The binder covered a largely hydrophobic surface on V-type ATP synthase subunit F from Saganbacteria, formed by several strands and the helices and loops beside them. Every structure and binding effect described here was predicted by computation, and none was measured at the bench.

Target sequence: MSNAAIIGPYQMVLPLKTSGITIFPCNNGVQAEEIFDKIYLSKKFDVVFITEALAADVTEKITGLEDKINIVLIPDHKGSIGLFKERLNGLIKHAIGAIGT

Starting binder, 93 residues: PSRIVELANGLMEIIEEYKGKSQKEAEKKLKKLFKEYSVRDIILVLMALSVAYPELQPVWQEALKLLKNGAPDEEIKKFIIKALGKAIAEMAN

Predicted structure:
């Protein structure tokens, strides 16, 4: 089985505690960036799943890592699959262009 | 880099297209999607997506149990397709 990590709000990721996926409970973009650094430096993970709202907060980090780590955005309460894909390709880049995000 | 990403995206598309709709049509799409993927990768993606779709949790829990008990891969895939097709059809739309 591939070594996988998942980054998301504690309440959402807690059910995976016994699944074999390494959970990284995360409340905000600052924590998410730190978690991505841990994941990348560890070299333990083949794929990283992240909830789309958190991904929107760390788009520069994701863009810088997407050719080095397999990253999958998963929908949360704020979006559908179509909107989640558009946020990855369009809105995430737009949010980064708003400076300091 | 993209096999798990393609599987995850493909499954999310099937879920969103068929939630609350025909179980049989969902099963047909799932069978086609899963043809090129291992049981282990399918279970991994089900586990991750259950964060967004809680109805998947009993499906991957039973599939993982079958895998640990040594059931043949094709038997596990058949179970997943049927159980997941039912779960998708029963989701609120």
């Amino acid at each position: 089985m591939s070594n996988a990590a998942i980054i998301g709000p504690y309440q959402m990721v807690l059910p995976l505690k016994t699944s074999g996926i390494t959970i990284f409970p995360c409340n905000n973009g600052v924590q998410a960036e730190e978690i991505f650094d841990k994941i990348y430096l560890s070299k333990k993970f083949d794929v990283v799943f992240i909830t789309e709202a958190l991904a929107a907060d760390v788009t520069e980090k994701i863009t810088g890592l997407e050719d080095k780590i397999n990253i999958v955005l998963i929908p949360d309460h704020k979006g559908s699959i179509g909107l989640f894909k558009e946020r990855l390709n369009g809105l995430i880049k737009h949010a980064i262009g708003a400076i300091g995000t | 880099p993209s096999r798990i990403v393609e599987l995850a995206n493909g499954l999310m598309e099937i879920i969103e297209e068929y939630k609350g709709k025909s179980q049989k049509e969902a099963e047909k799409k799932l069978k086609k999607l899963f043809k090129e993927y291992s049981v282990r990768d399918i279970i991994l993606v089900l586990m991750a997506l259950s964060v967004a779709y809680p109805e998947l949790q009993p499906v991957w829990q039973e599939a993982l149990k079958l895998l640990k008990n040594g059931a043949p891969d094709e038997e596990i895939k058949k179970f997943i397709i049927k159980a997941l097709g039912k779960a998708i059809a029963e989701m609120a739309n």

At the start, the binder's first helix lay against target V47, N70, V72, P75 and F84, and its third helix ran from target M1 past I21 and F49 to I74. Substitutions always refer to the binder, and each mutant was made from the parent, meaning the best design so far.

The first mutant combined R40→L, D41→N, A48→L and Y53→F. R40, A48 and Y53 had rested on target M1, F49 and P75 respectively, while D41 grazed target S2. Its predicted binding trailed the parent's by a wide margin. No reliable pose emerged. Leucine may have been too bulky where alanine met F49, though any of the substitutions could have contributed.

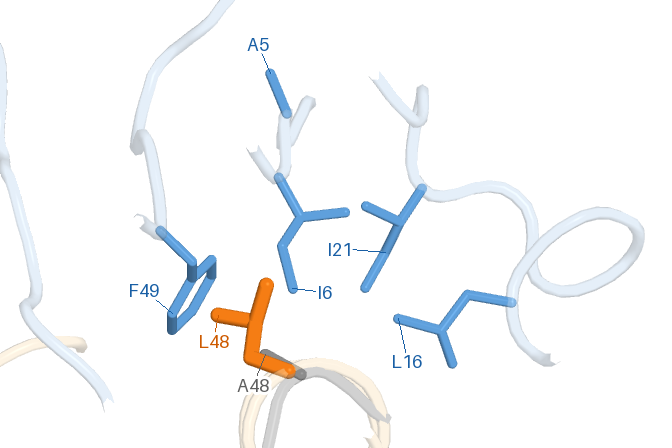
A48→L laid onto the parent's pose near target I6, L16, I21 and F49, with the old side chain gray, the new one orange and target residues blue. Dashes in these pictures mark polar contacts in a single prediction; the discussion ignores those that don't recur across predictions.

Next came M12→I and V45→I. Binder M12 had packed against target P75 and F84, and V45 had no lasting contact. The binder bearing both outperformed the parent in the prediction and took its place. I12 kept P75 but lost F84, while I45 reached target F49, as did binder L44, and binder I4 picked up target N70. Fuller hydrophobic cover of the F49 ring is a plausible reason, although neither substitution was tested alone.

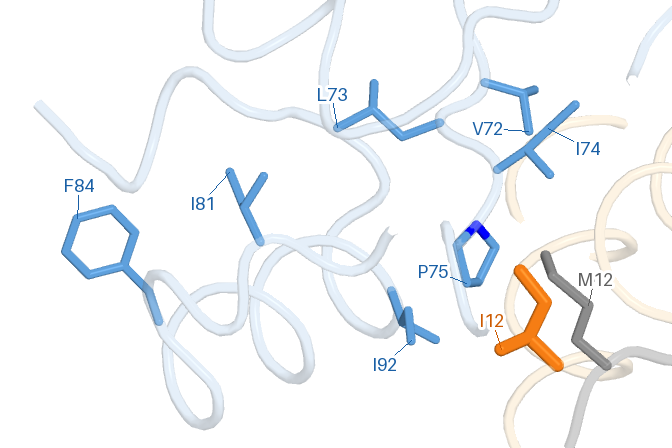
M12→I beside target I74, P75, I81 and F84.

E13→Y and L49→K replaced a glutamate with no steady partner and a leucine that brushed target I74. With these, the binder likely ranked far below the parent in binding. The complex could not be modelled with confidence. Burying a charged lysine beside the hydrophobic I74 would be costly, which may account for the result.

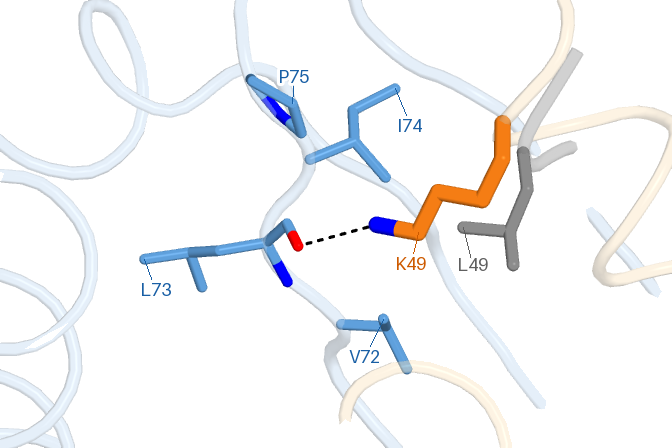
L49→K near target V72, L73, I74 and P75.

Another mutant carried R3→K, N9→K, A52→N and A71→E. Of the original residues only A52 had a steady contact, with target P75. On the computed evidence, the set seemed to hurt binding badly. The binder adopted a different pose, with N52 against target I92 and the other new residues making no lasting contact. Asparagine may have fitted poorly in the spot beside P75.

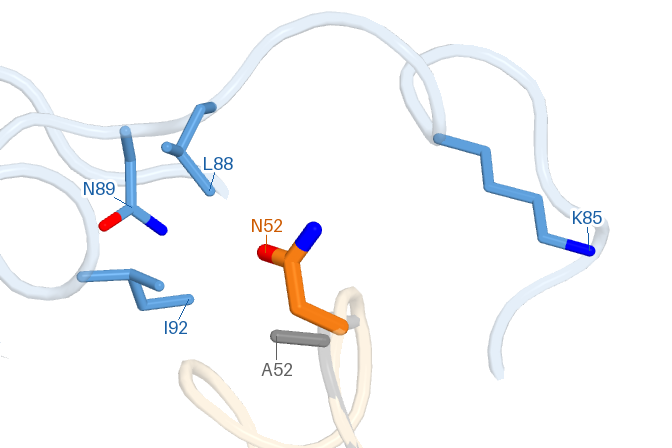
A52→N with the old binder laid onto the new pose, near target K85, L88, N89 and I92.

I12→W, E13→W and W60→M were tried together. I12 had touched target P75, W60 had lain on target L16 and S19, and E13 had no stable partner. The prediction flagged a possible loss of affinity. W12 reached target P75, I81 and K85, W13 found nothing, and M60 only skimmed L16 and S19. The pose shifted: binder L49 gained P75, but L44 and M47 lost target I21, and V51 lost target I6. The large ring at position 12 may have pried the third helix from its seat.

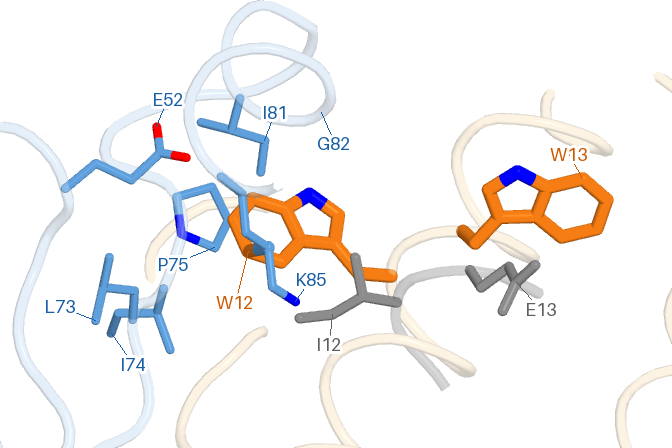
I12→W and E13→W near target I74, P75, I81 and K85.

I43→V and Q57→L altered two peripheral residues, which had lightly touched target M1 and P15 respectively. Computed binding by this mutant fell short of the parent's. V43 no longer reached M1, and L57 still only grazed P15. Such small contact changes do little to explain the loss.

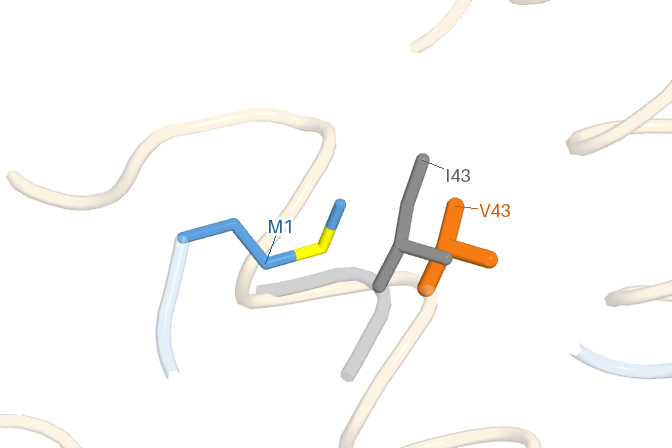
I43→V beside target M1.

V5→F, E13→R, I43→V and L44→F followed. V5 had sat on target V72 and L44 against target A4, I21 and F49, while I43 brushed target M1 and E13 made no steady contact. The binder bearing them was predicted to underperform the parent severely. It had no dependable pose. Rigid aromatic rings may have overfilled sites that suited smaller aliphatic side chains.

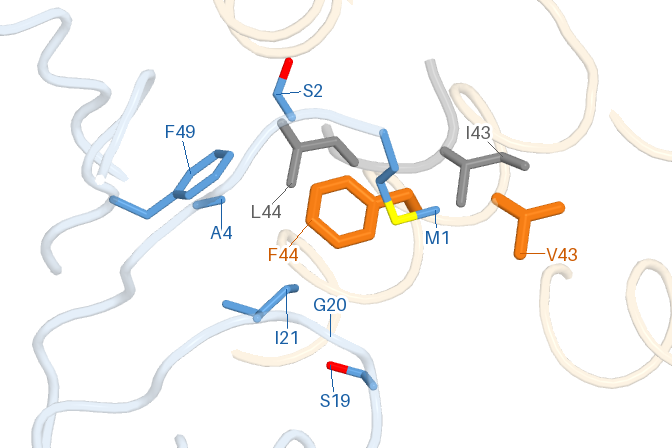
L44→F and I43→V near target M1, A4, I21 and F49.

P1→S, Y37→H and L46→A involved residues largely clear of the target, apart from a glancing touch between P1 and target H94. With these substitutions, the binder likely ranked above the parent in binding, and it became the new parent. None of the new residues held a steady contact, and binder L44 lost target F49. The contacts do not explain the gain, which might reflect changes within the binder's own fold.

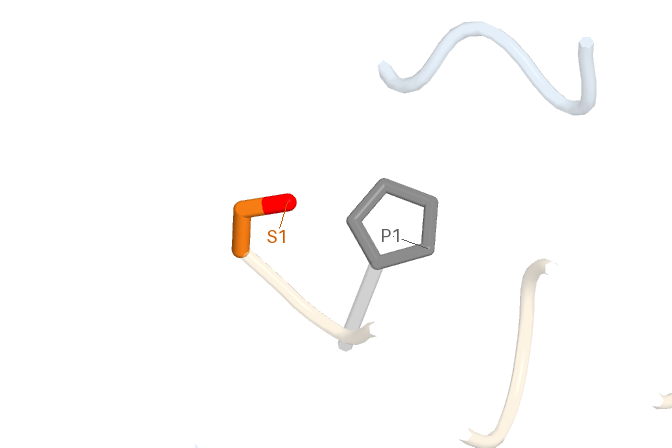
P1→S with the old binder laid onto the new pose and no target residue close enough to be drawn.

V5→L, A8→I and E17→D all fell in the first helix. V5 had contacted target N70, A8 had faced target V72, and E17 had no regular partner. In the modelling, they appeared to weaken binding sharply. I8 stayed on V72, but L5 and D17 held nothing and the pose moved. Binder S2 lost its hydrogen bond to N70, and I4 lost target V47 and N70, although binder W60 and L64 gained target S19. Added bulk probably lifted the start of the helix off the strands.

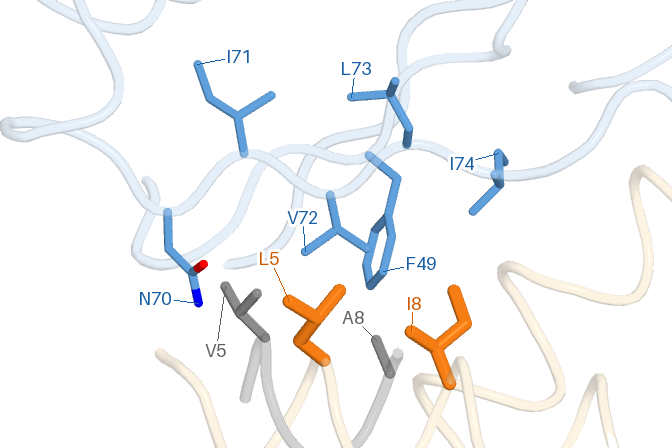
V5→L and A8→I near target F49, N70, V72 and I74.

The next mutant held E13→K, A52→V, L64→F and K65→S. A52 had just reached target I74 and P75, and the others had no steady contacts. A possible drop in affinity was predicted. Yet V52 packed against target I74, P75 and D76, and binder Y53 settled onto P75, while the other new residues stayed out of contact. More contact was evidently no guarantee of a better prediction, and the cause remained unclear.

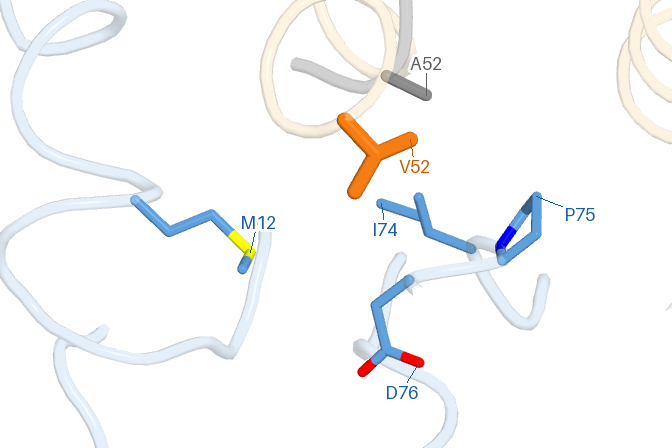
A52→V near target M12, I74, P75 and D76.

V5→A, L44→A and A48→R changed residues that had touched, in turn, target N70, the patch of M1, A4 and I21, and F49. Predicted binding lagged far behind the parent's. A5 met target N70 and I96, A44 kept only M1, and R48 stretched across M1, I21 and F49 to hydrogen-bond with the backbone of A4. In the shifted pose, binder A8 gained F49, but S2 and I4 lost N70, and M47 lost target S19. That hydrogen bond probably could not repay burying a charge and giving up the leucine's packing.

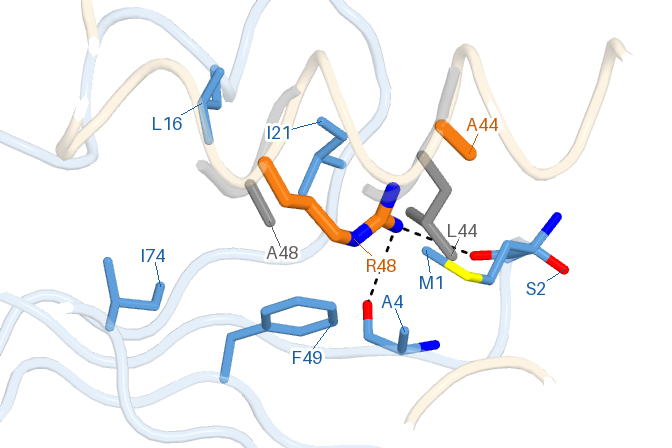
A48→R and L44→A near target M1, A4, I21 and F49.

R40→K, A48→M and A52→E came next. A48 had rested on target F49, whereas R40 had only light contact with target M1, as did A52 with target I74 and P75. This binder was computed to perform much worse than the parent. No credible pose was found. Methionine may have crowded F49, and glutamate would have brought a negative charge close to hydrophobic residues and target D76.

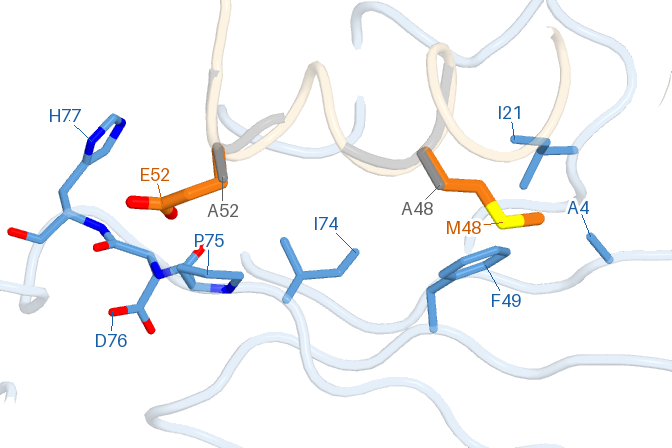
A48→M and A52→E laid onto the parent's pose near target I21, F49, I74, P75 and D76.

L44→R and A52→H replaced the leucine on target M1, A4 and I21 and the alanine at the edge of target I74 and P75. With this pair, the binder was expected to rank far beneath the parent. Its placement on the target was uncertain. Both substitutions put larger, polar groups against nonpolar surface, and either might have disrupted the fit.

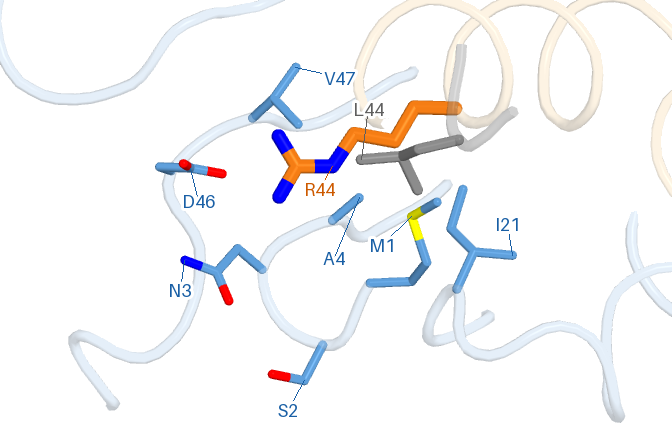
L44→R near target M1, S2, A4 and I21.

S2→E, E13→Q, L44→E and V51→P were then combined. Binder S2 had hydrogen-bonded to target N70, L44 had covered target M1, A4 and I21, and V51 had packed against target I6, M12 and L16. E13 had no steady partner. The prediction suggested heavy damage to binding. No pose could be trusted. Proline tends to disrupt helices, and glutamate at position 44 would face hydrophobic surface, so there was more than one likely cause.

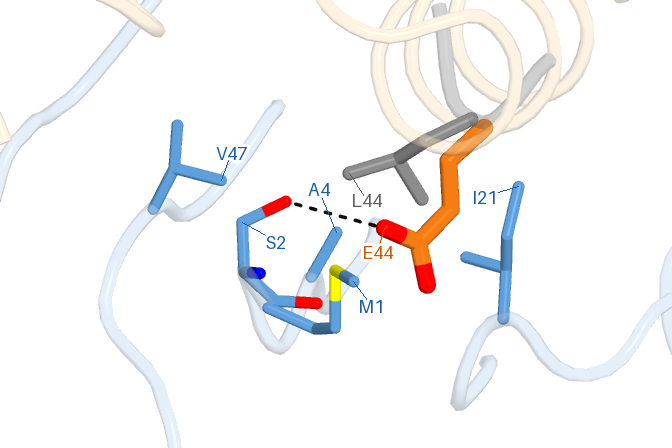
L44→E near target M1, A4, I21 and V47.

Another mutant brought together A8→G, G10→S, K32→E and V51→I. A8 had lain on target V72 and V51 on target I6, M12 and L16, while G10 and K32 made no lasting contact. The calculation flagged a possible gain in affinity, and this mutant became the parent. I51 kept the valine's partners and added target V13 and I74, and binder L44 regained target F49. G8 only skimmed V72, and S10 and E32 stayed clear. Isoleucine's extra carbon plausibly filled the hydrophobic pocket better, though the credit cannot be assigned to it alone.

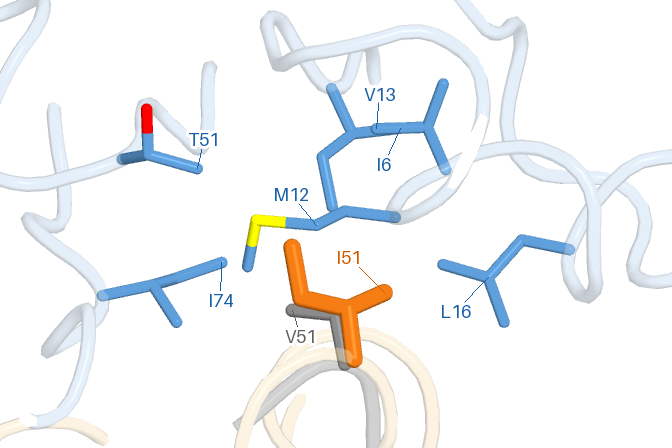
V51→I among target I6, M12, V13, L16 and I74.

I4→T and I12→W replaced isoleucines that had packed against target V47 and N70 and against target P75 and F84, respectively. Modelled binding by this mutant was far weaker than the parent's. T4 kept only V47, while W12 touched target I74, P75 and F84. Binder L49 gained P75, and Y53 and E55 met target K78, the latter through a salt bridge. However, binder V5 lost N70 and I51 lost target V13. As with the earlier W12, the ring may have gained local contact at the expense of packing elsewhere, and the polar threonine may have added to the cost.

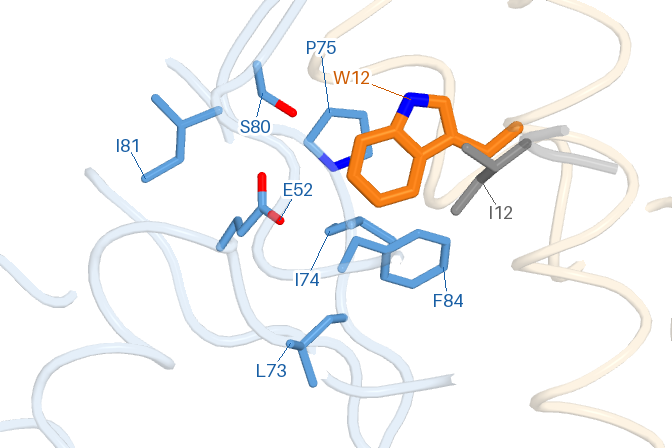
I12→W near target I74, P75, I81 and F84.

N9→D, E16→Q, D41→E and A52→G made modest chemical changes. N9 had lain against target L88 and E16 against target I81, while D41 grazed target S2 and A52 grazed target I74 and P75. The binder bearing them underperformed the parent greatly in the prediction. D9 merely brushed target F84, Q16 and E41 lost their contacts, G52 barely reached P75, and binder I51 lost target V13. A charge near L88 and a flexible glycine in the third helix may both have loosened the interface.

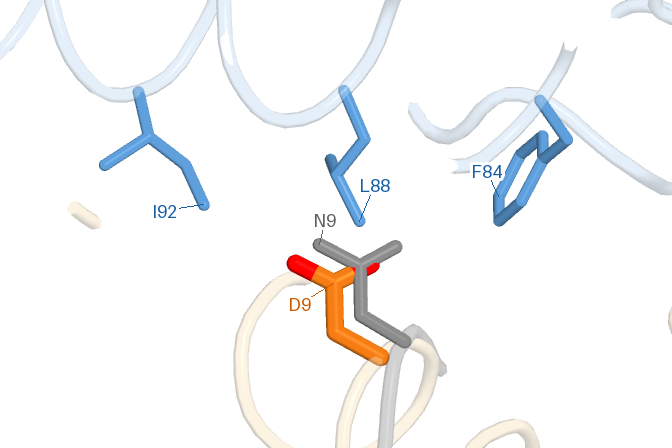
N9→D near target F84, L88 and I92.

The best design overall was therefore the parent carrying P1→S, A8→G, G10→S, M12→I, K32→E, Y37→H, V45→I, L46→A and V51→I. It was predicted to bind far better than the starting binder, with a confidently modelled interface.

Final sequence: SSRIVELGNSLIEIIEEYKGKSQKEAEKKLKELFKEHSVRDIILIAMALSIAYPELQPVWQEALKLLKNGAPDEEIKKFIIKALGKAIAEMAN

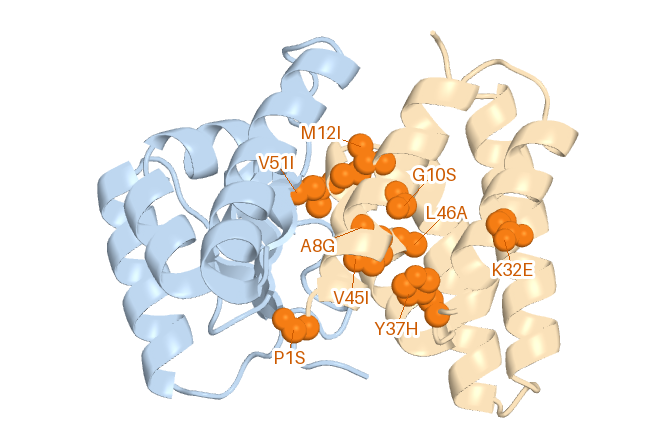
The whole final complex, with the target pale blue, the binder pale orange and side chains that differ from the start shown as orange spheres.

For this target, the predictions favored medium-sized aliphatic side chains at the heart of the interface. Binder I51 filled the pocket of target I6, M12, V13, L16 and I74. L44 and I45 covered target F49, with L44 also reaching A4 and I21, while M47 lay on target S19 and I21, and L49 on I74. Along the first helix, I4 and V5 held the target's V47, N70 and V72 patch, and I12 met P75 and F84. Around the rim, binder R40 touched target M1, Y53 touched P75, W60 touched L16, N9 touched L88 and E16 touched I81, and E13 formed a salt bridge with target K85.

The predictions also favored small residues where the helices passed close to the target: glycine or alanine at binder position 8, and alanine at 48 and 52. They disfavored tryptophan at 12, charges at 44, 48 or 49, proline at 51, and every replacement tried at 5, 13, 44, 48 and 52. Because substitutions always came in groups, these preferences remain inferences, but together they pointed toward modest hydrophobic additions that left the existing packing intact.